The target is a crossover junction endodeoxyribonuclease, or possibly one domain of it: MDNPTQKKSLLIGVDPDTEASGWAVVNLNDRTIHLDTMPFLSVLDQLNFFETLCSLHKLRGEKECAYRFVLEDVWSISHNWHAKRSDSINVAAKKGYHLGRCAMVGELLRDAIQEKEFPIICQKPLLKHWRGQGGKISHYEILEVCRHHNLTLPKSKLARTNQEERDALLLAIHHIATPTKLFDK

The starting design is a minibinder of 63 residues: MKEEEIEEKLREIIEMLEKGKVTAFLAVEGAEFLLDNAENPEIREFAEEFLKKLPKYLKRKSR

In silico complex, binder last:
Amino acid sequence: MDNPTQKKSLLIGVDPDTEASGWAVVNLNDRTIHLDTMPFLSVLDQLNFFETLCSLHKLRGEKECAYRFVLEDVWSISHNWHAKRSDSINVAAKKGYHLGRCAMVGELLRDAIQEKEFPIICQKPLLKHWRGQGGKISHYEILEVCRHHNLTLPKSKLARTNQEERDALLLAIHHIATPTKLFDK
Amino acid sequence: MKEEEIEEKLREIIEMLEKGKVTAFLAVEGAEFLLDNAENPEIREFAEEFLKKLPKYLKRKSR
Repeated sequence: MDNPTQKKSLLIGVDPDTEASGWAVVNLNDRTIHLDTMPFLSVLDQLNFFETLCSLHKLRGEKECAYRFVLEDVWSISHNWHAKRSDSINVAAKKGYHLGRCAMVGELLRDAIQEKEFPIICQKPLLKHWRGQGGKISHYEILEVCRHHNLTLPKSKLARTNQEERDALLLAIHHIATPTKLFDK
Repeated sequence: MKEEEIEEKLREIIEMLEKGKVTAFLAVEGAEFLLDNAENPEIREFAEEFLKKLPKYLKRKSR
């Protein structure tokens, strides 16, 4: 039976990207999902909105909001360039430039979430063993994963999801059972 | 006074909703929060009108 005073518990997966970061919200209370992609400044707008909601709950003396973030750690791999031995100098330099930009977006998102004191786990990239392009998870596969975890996608996403959304959702799903104490303050 | 600070933050939510700065999910969460928690009828009317413009599948199921 539902408990009307049960605190809201959201698990937010974020896949950093220079153009459009993946954003996945898993509501652990009703097991629904919301997916989107958005540029960096739009992610900051979501963080500000969450902060305002948390402030209101505190001011009204209401139940604690449990917003926990799972952010893909794209900055630790900057030591291991993905340049191949066969790459030209120009190709290797371009790959390094793109990796650096992505790492900076990830670091800035991490810093922003931590500054607002939201709990966070910085998750190393998950294994790419799926049937999609480059071993990434396909739309069909994410539907199966959601079914396995008893999670409901919004109707607008049943026919199609984009890759950034799926990657962000996997980050969140990876930590569904992770105790809150393992998230950083 | 805490009541004045609460109204300021509620109006901040309204501003973000009007500017389209939040995802559809948070827009519904914010508008429903306004409807459930604002005593100011102007704010409640805004929230009701905002929710009427959104697709049904985004809203909480009614009680």

The site centres on a target helix that offers the nonpolar F49, F50, L53, L56 and L59 among the polar D45, Q46, T52, S55 and R60. Beside it lie strand residues such as L10, V25, H34 and D36, and the loop residue K8. The binder meets this surface with two helices and the loop between them. All structures and outcomes here come from a prediction model, and real binding may differ. Each candidate is made from, and compared with, the best design so far, called the template. Edits always refer to the binder.

The first candidate is F33V, in helix 2, where the phenyl ring rests against target L53 and L56. It is far inferior by the score, and the model cannot place it on the target with confidence. One possible reading is that the smaller valine gives up nonpolar contact that this particular template depends on.

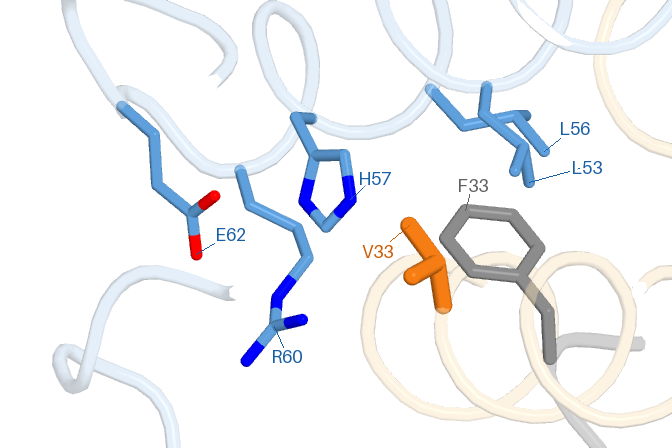
F33V near target L53, L56 and H57, with the old side chain in gray, the new one in orange and target residues in blue. Here and below, any dashes link polar atoms that lie close in one sampled model; some don't hold up in repeat predictions, and the text doesn't count them.

N37D alters a helix 2 residue that leans on target R60 and hydrogen-bonds to it. The edit is predicted to be deleterious, and no reliable binding arrangement emerges. An acid beside an arginine looks attractive on paper, so the known contacts do not explain the loss.

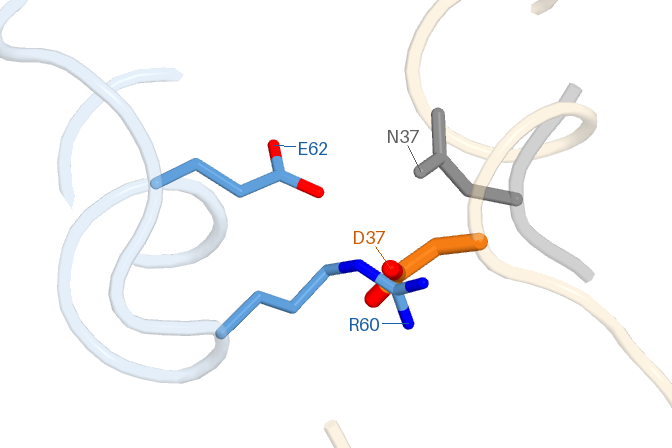
N37D, laid onto the template's pose, with target R60 and E62.

Next comes L10F+V22T. Binder L10, in helix 1, touches target L56, and V22, in the loop, touches target F49. The pair is predicted to be neutral, and the template stays. Both new residues keep the same partners, probably because phenylalanine is still nonpolar and threonine has nearly the shape of valine.

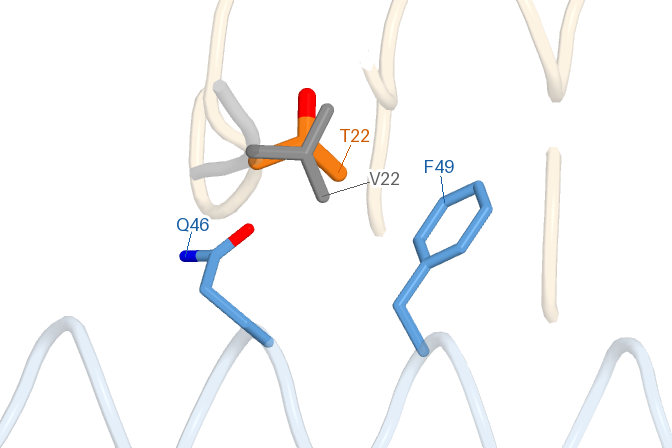
V22T beside target Q46 and F49.

In K9V+I13F+K21E, the first two edits fall in helix 1, where K9 lies along target T52, S55 and L56, and I13 meets target F49, T52 and L56. In the loop, K21 rests on target D45 and makes a backbone hydrogen bond to target Q46. This candidate is much less likely to bind, by the model, and its placement is uncertain. Valine may be too short, phenylalanine too bulky, or glutamate repelled by D45; the three effects cannot be separated.

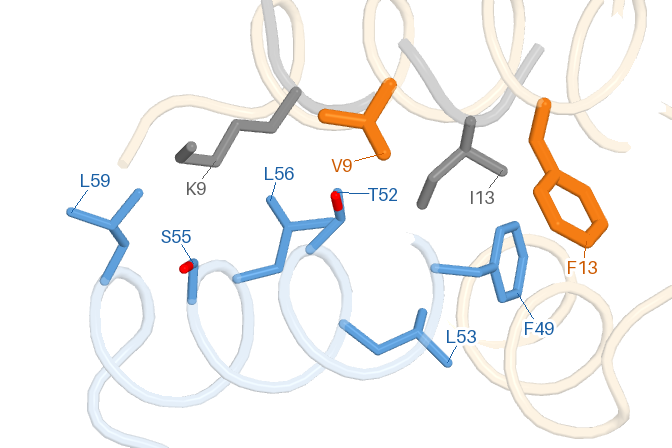
K9V and I13F, laid onto the template's pose, with target F49, T52, S55 and L56.

E5W+F25S+L26H touches both helices. E5 contacts target L59, F25 covers target V25 and H34, and L26 sits among target Q46, F49 and F50. The modelled interface deteriorates sharply, leaving no dependable pose. Making two neighbouring hydrophobic residues polar is a plausible cause, though the tryptophan may contribute.

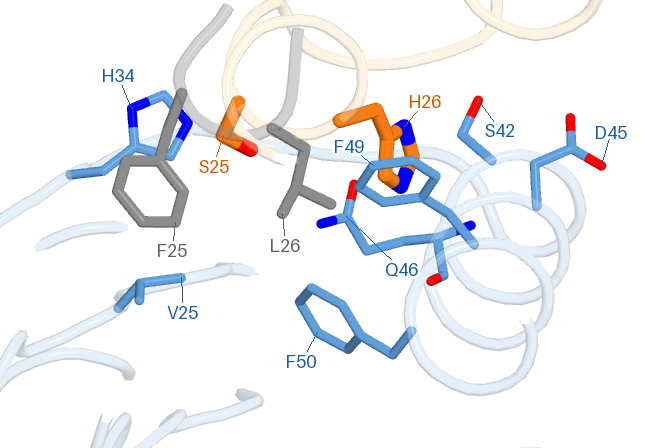
L26H and F25S with target V25, H34, Q46, F49 and F50.

F25Y adds a hydroxyl to the ring lying over target V25 and H34. Predicted binding is stronger, and this becomes the template. Tyrosine keeps both partners, while binder E29 now rests against target K8 as well as forming a salt bridge with it. The retained ring probably preserves the fit, but no new hydrogen bond accounts for the gain.

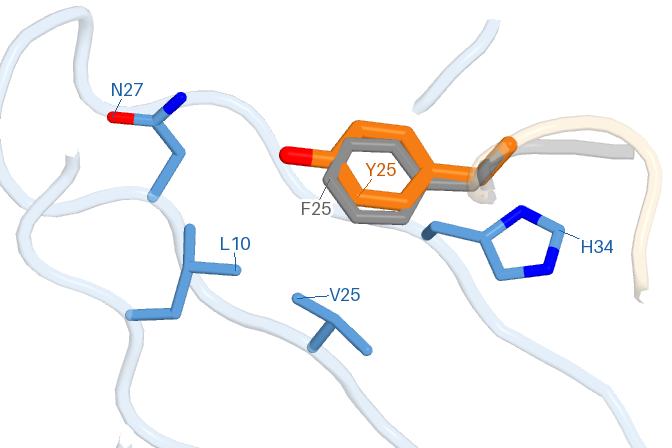
F25Y with target L10, V25, N27 and H34.

D36E+Y57E changes a helix 2 residue and a loop residue near the binder's C terminus, neither in steady contact with the target. The candidate is superior by the score, and both edits are carried forward. The glutamates also stay clear of the target, although binder F33 now reaches target H57. The benefit may be indirect, since glutamate suits a helix better than aspartate does, but neither edit is tested alone.

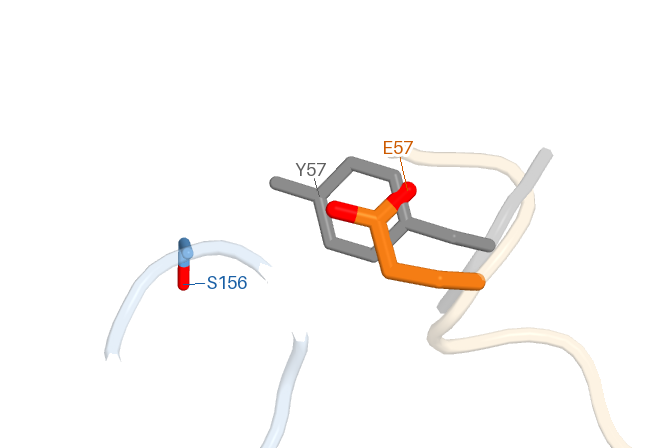
Y57E with target S156.

Y25F+A27Q+R63K restores phenylalanine over target V25 and H34 and changes two residues without a lasting target contact, one in helix 2 and one at the chain's end. The modelled interface improves, so all three edits enter the template. F25 now also touches target L10, while Q27 and K63 gain no partners. Elsewhere, binder I13 trades target L56 for L53, V22 gains target Q46, I6 leaves target L56, and E12 loses a hydrogen bond to target T52. This suggests a small reseating of the binder, and it does not show that phenylalanine itself beats tyrosine.

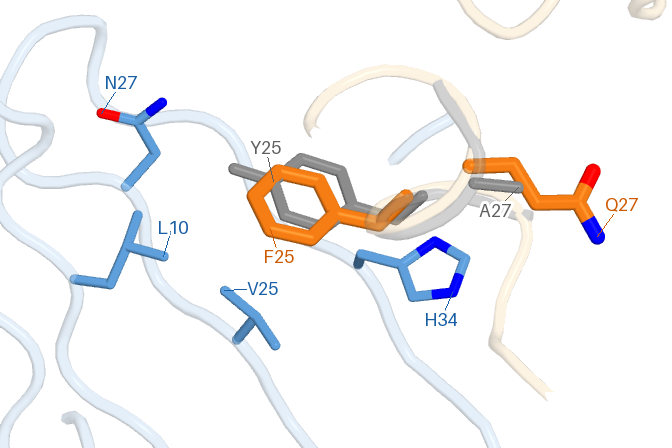
Y25F and A27Q with target L10, V25, N27 and H34.

L26D puts an acid in place of the leucine among target Q46, F49 and F50. Predicted binding is far weaker. The aspartate hydrogen-bonds to Q46 and still touches F49, but loses F50. Binder I13 and L17 also let go of target F49, and M16 shifts from target T52 to N48. A new hydrogen bond apparently cannot repay the cost of placing a charge against aromatic rings.

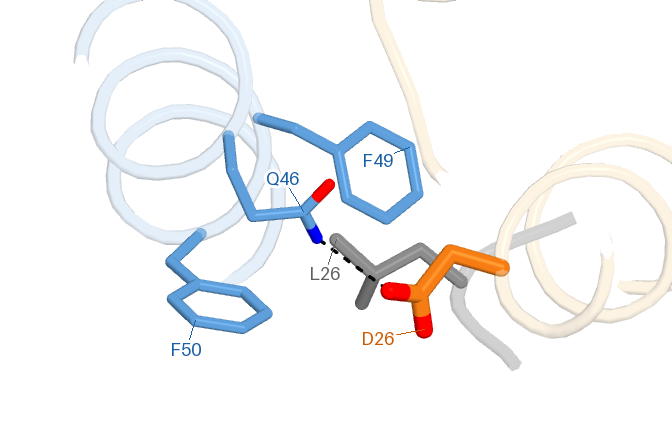
L26D with target Q46, F49 and F50.

T23Y+L26T+E29N replaces that same leucine, the loop threonine whose backbone bonds to target Q46, and the glutamate paired with target K8. The combination is predicted to be strongly deleterious, and the model finds no convincing way to dock it. Lost nonpolar surface at 26, a lost charge pair at 29 and added bulk at 23 could each play a part.

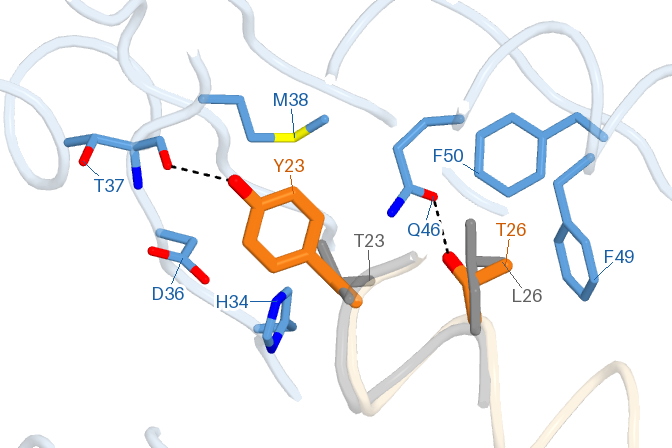
T23Y and L26T with target D36, M38, Q46, F49 and F50.

A24T+L26W+N37S lies wholly in helix 2. A24 has no regular partner, L26 meets target Q46, F49 and F50, and N37 bonds to target R60. By the score, the result is far inferior. Tryptophan keeps the leucine's partners and adds target L53, T24 grazes target H34, and S37 holds R60 with a backbone hydrogen bond. However, binder M16 loses target T52 and V22 loses target Q46. The large ring may push its neighbours away, though the other edits could share the blame.

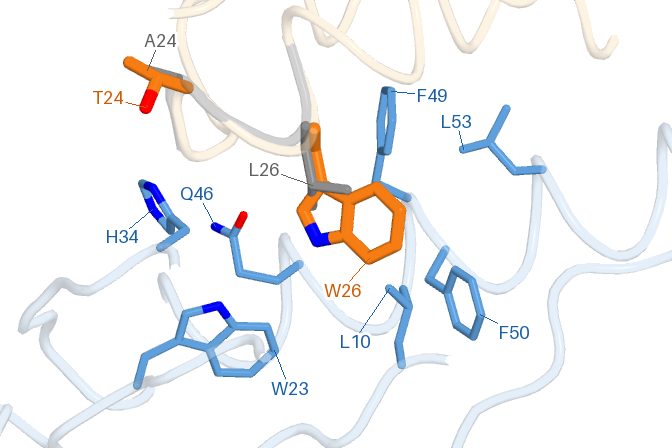
L26W and A24T with target H34, Q46, F49, F50 and L53.

F33V is now made on the current template, where the ring touches target L53, L56 and H57. The candidate is more likely to bind, by the model, and the edit is kept. Valine contacts only L53, while binder I6 regains target L56 and I13 leaves target L53. The same edit was very costly in the starting design, so its effect depends on the background, which now includes A27Q, D36E, Y57E and R63K. Perhaps the reseated binder no longer needs the ring, but the contacts do not settle the reason.

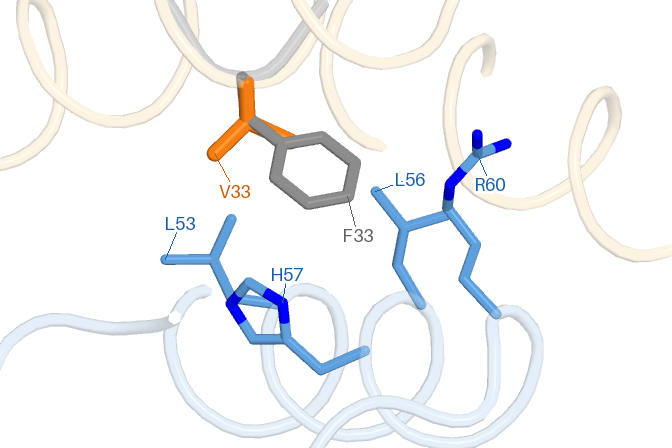
F33V with target L53, L56, H57 and R60.

K21V+T23Y+E57Y edits the loop residues that touch target D45 (K21) and D36 (T23), both with backbone bonds to target Q46, and returns the non-contacting position 57 to tyrosine. The modelled interface deteriorates greatly. The backbone bonds survive, Y23 adds target W23 and M38, and Y57 remains free. Yet binder L17 loses target F49, and F25 loses target L10. The tyrosine at 23 may displace nearby contacts, and valine removes a positive charge beside D45; undoing Y57E could also matter.

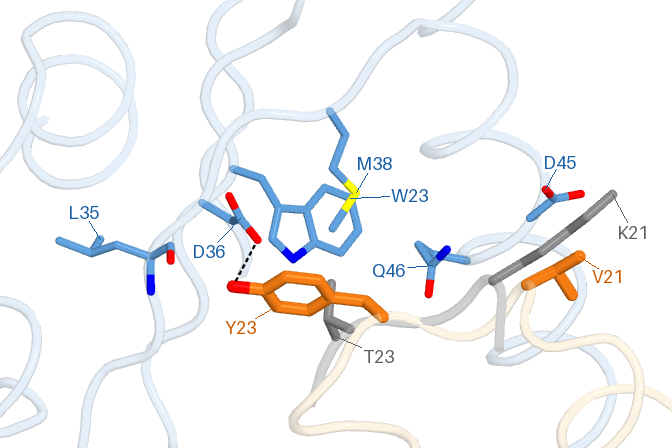
T23Y and K21V with target W23, D36, M38, D45 and Q46.

In L17A+E29L+E57D, L17 of helix 1 rests on target F49, E29 forms the salt bridge with target K8, and E57 has no steady partner. Predicted binding is weaker. Alanine only brushes F49, leucine touches target K8 and L53 but cannot pair charges, and D57 skims target K155. Binder I13 regains target L53 and N37 adds a backbone bond to target R60, but these gains seem not to offset the lost salt bridge and thinner cover on F49.

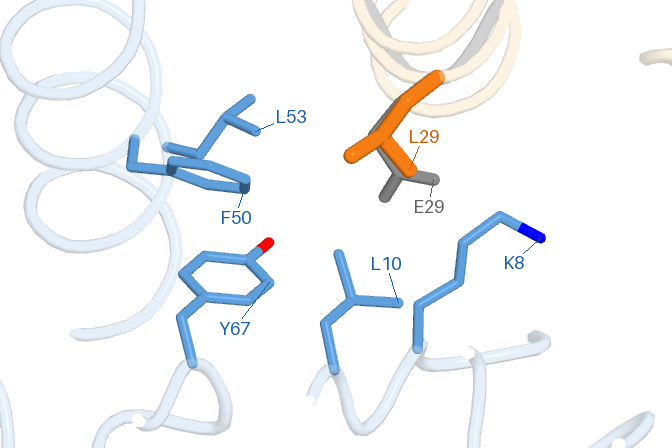
E29L with target K8, F50 and L53.

L17Y+K21Q+K63W changes the leucine on target F49, the lysine at target D45 and Q46, and the free terminal residue. The model rates this candidate much less likely to bind. Y17 still meets F49 and W63 finds no partner, but Q21 loses D45 and the backbone bond, barely reaching Q46. Binder T23 gains target M38 and a further bond to Q46, and A24 makes a backbone bond to target D36. The loop seems to shift, plausibly for want of its lysine, although no edit is isolated.

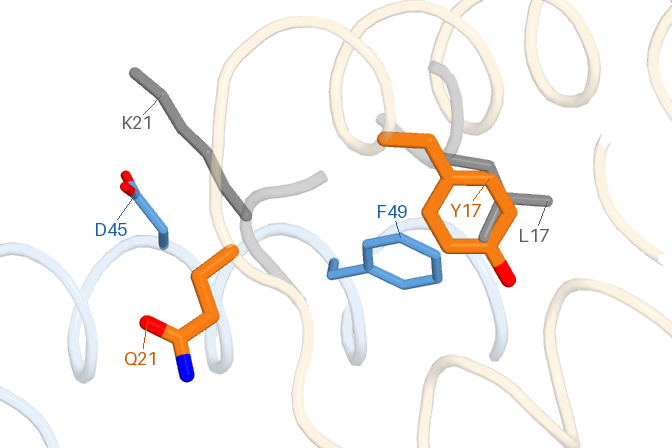
K21Q and L17Y with target D45 and F49.

The best design is the template carrying A27Q+F33V+D36E+Y57E+R63K, far superior to the start by the score and with a confidently predicted interface: MKEEEIEEKLREIIEMLEKGKVTAFLQVEGAEVLLENAENPEIREFAEEFLKKLPKELKRKSK

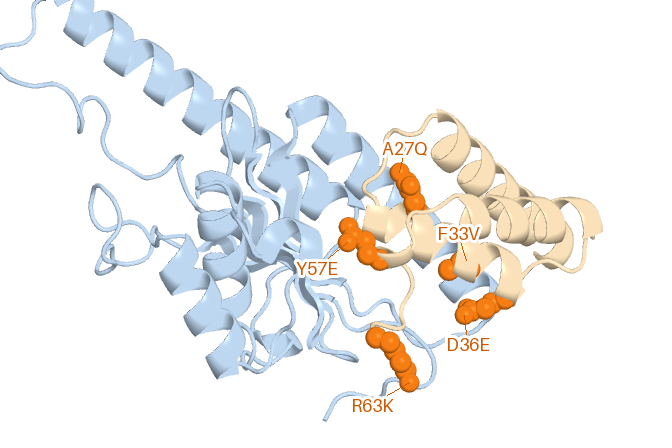
The final complex, with the target in pale blue, the binder in pale orange and side chains that differ from the start as orange spheres.

The predictions favor a nonpolar core around target F49, supplied by binder I13, M16, L17, V22 and L26, with I6 and L10 covering target L56. Position 26 appears to want a medium-sized aliphatic side chain: aspartate alone is very costly, and histidine, threonine and tryptophan each appear only in much poorer candidates. An aromatic ring at 25, phenylalanine or tyrosine, suits target V25 and H34. At 33, facing target L53, valine is favored only in the later background.

Around this core, the model favors K21 beside target D45, loop backbone bonds to target Q46, E29 paired with target K8, and a neutral N37 at target R60. It argues against an acid at 26 or 37 and, less directly because those edits come in groups, against replacing K21 or putting tyrosine at 23. Added contacts alone do not ensure stronger predicted binding, and residues away from the interface can still change how a design fares.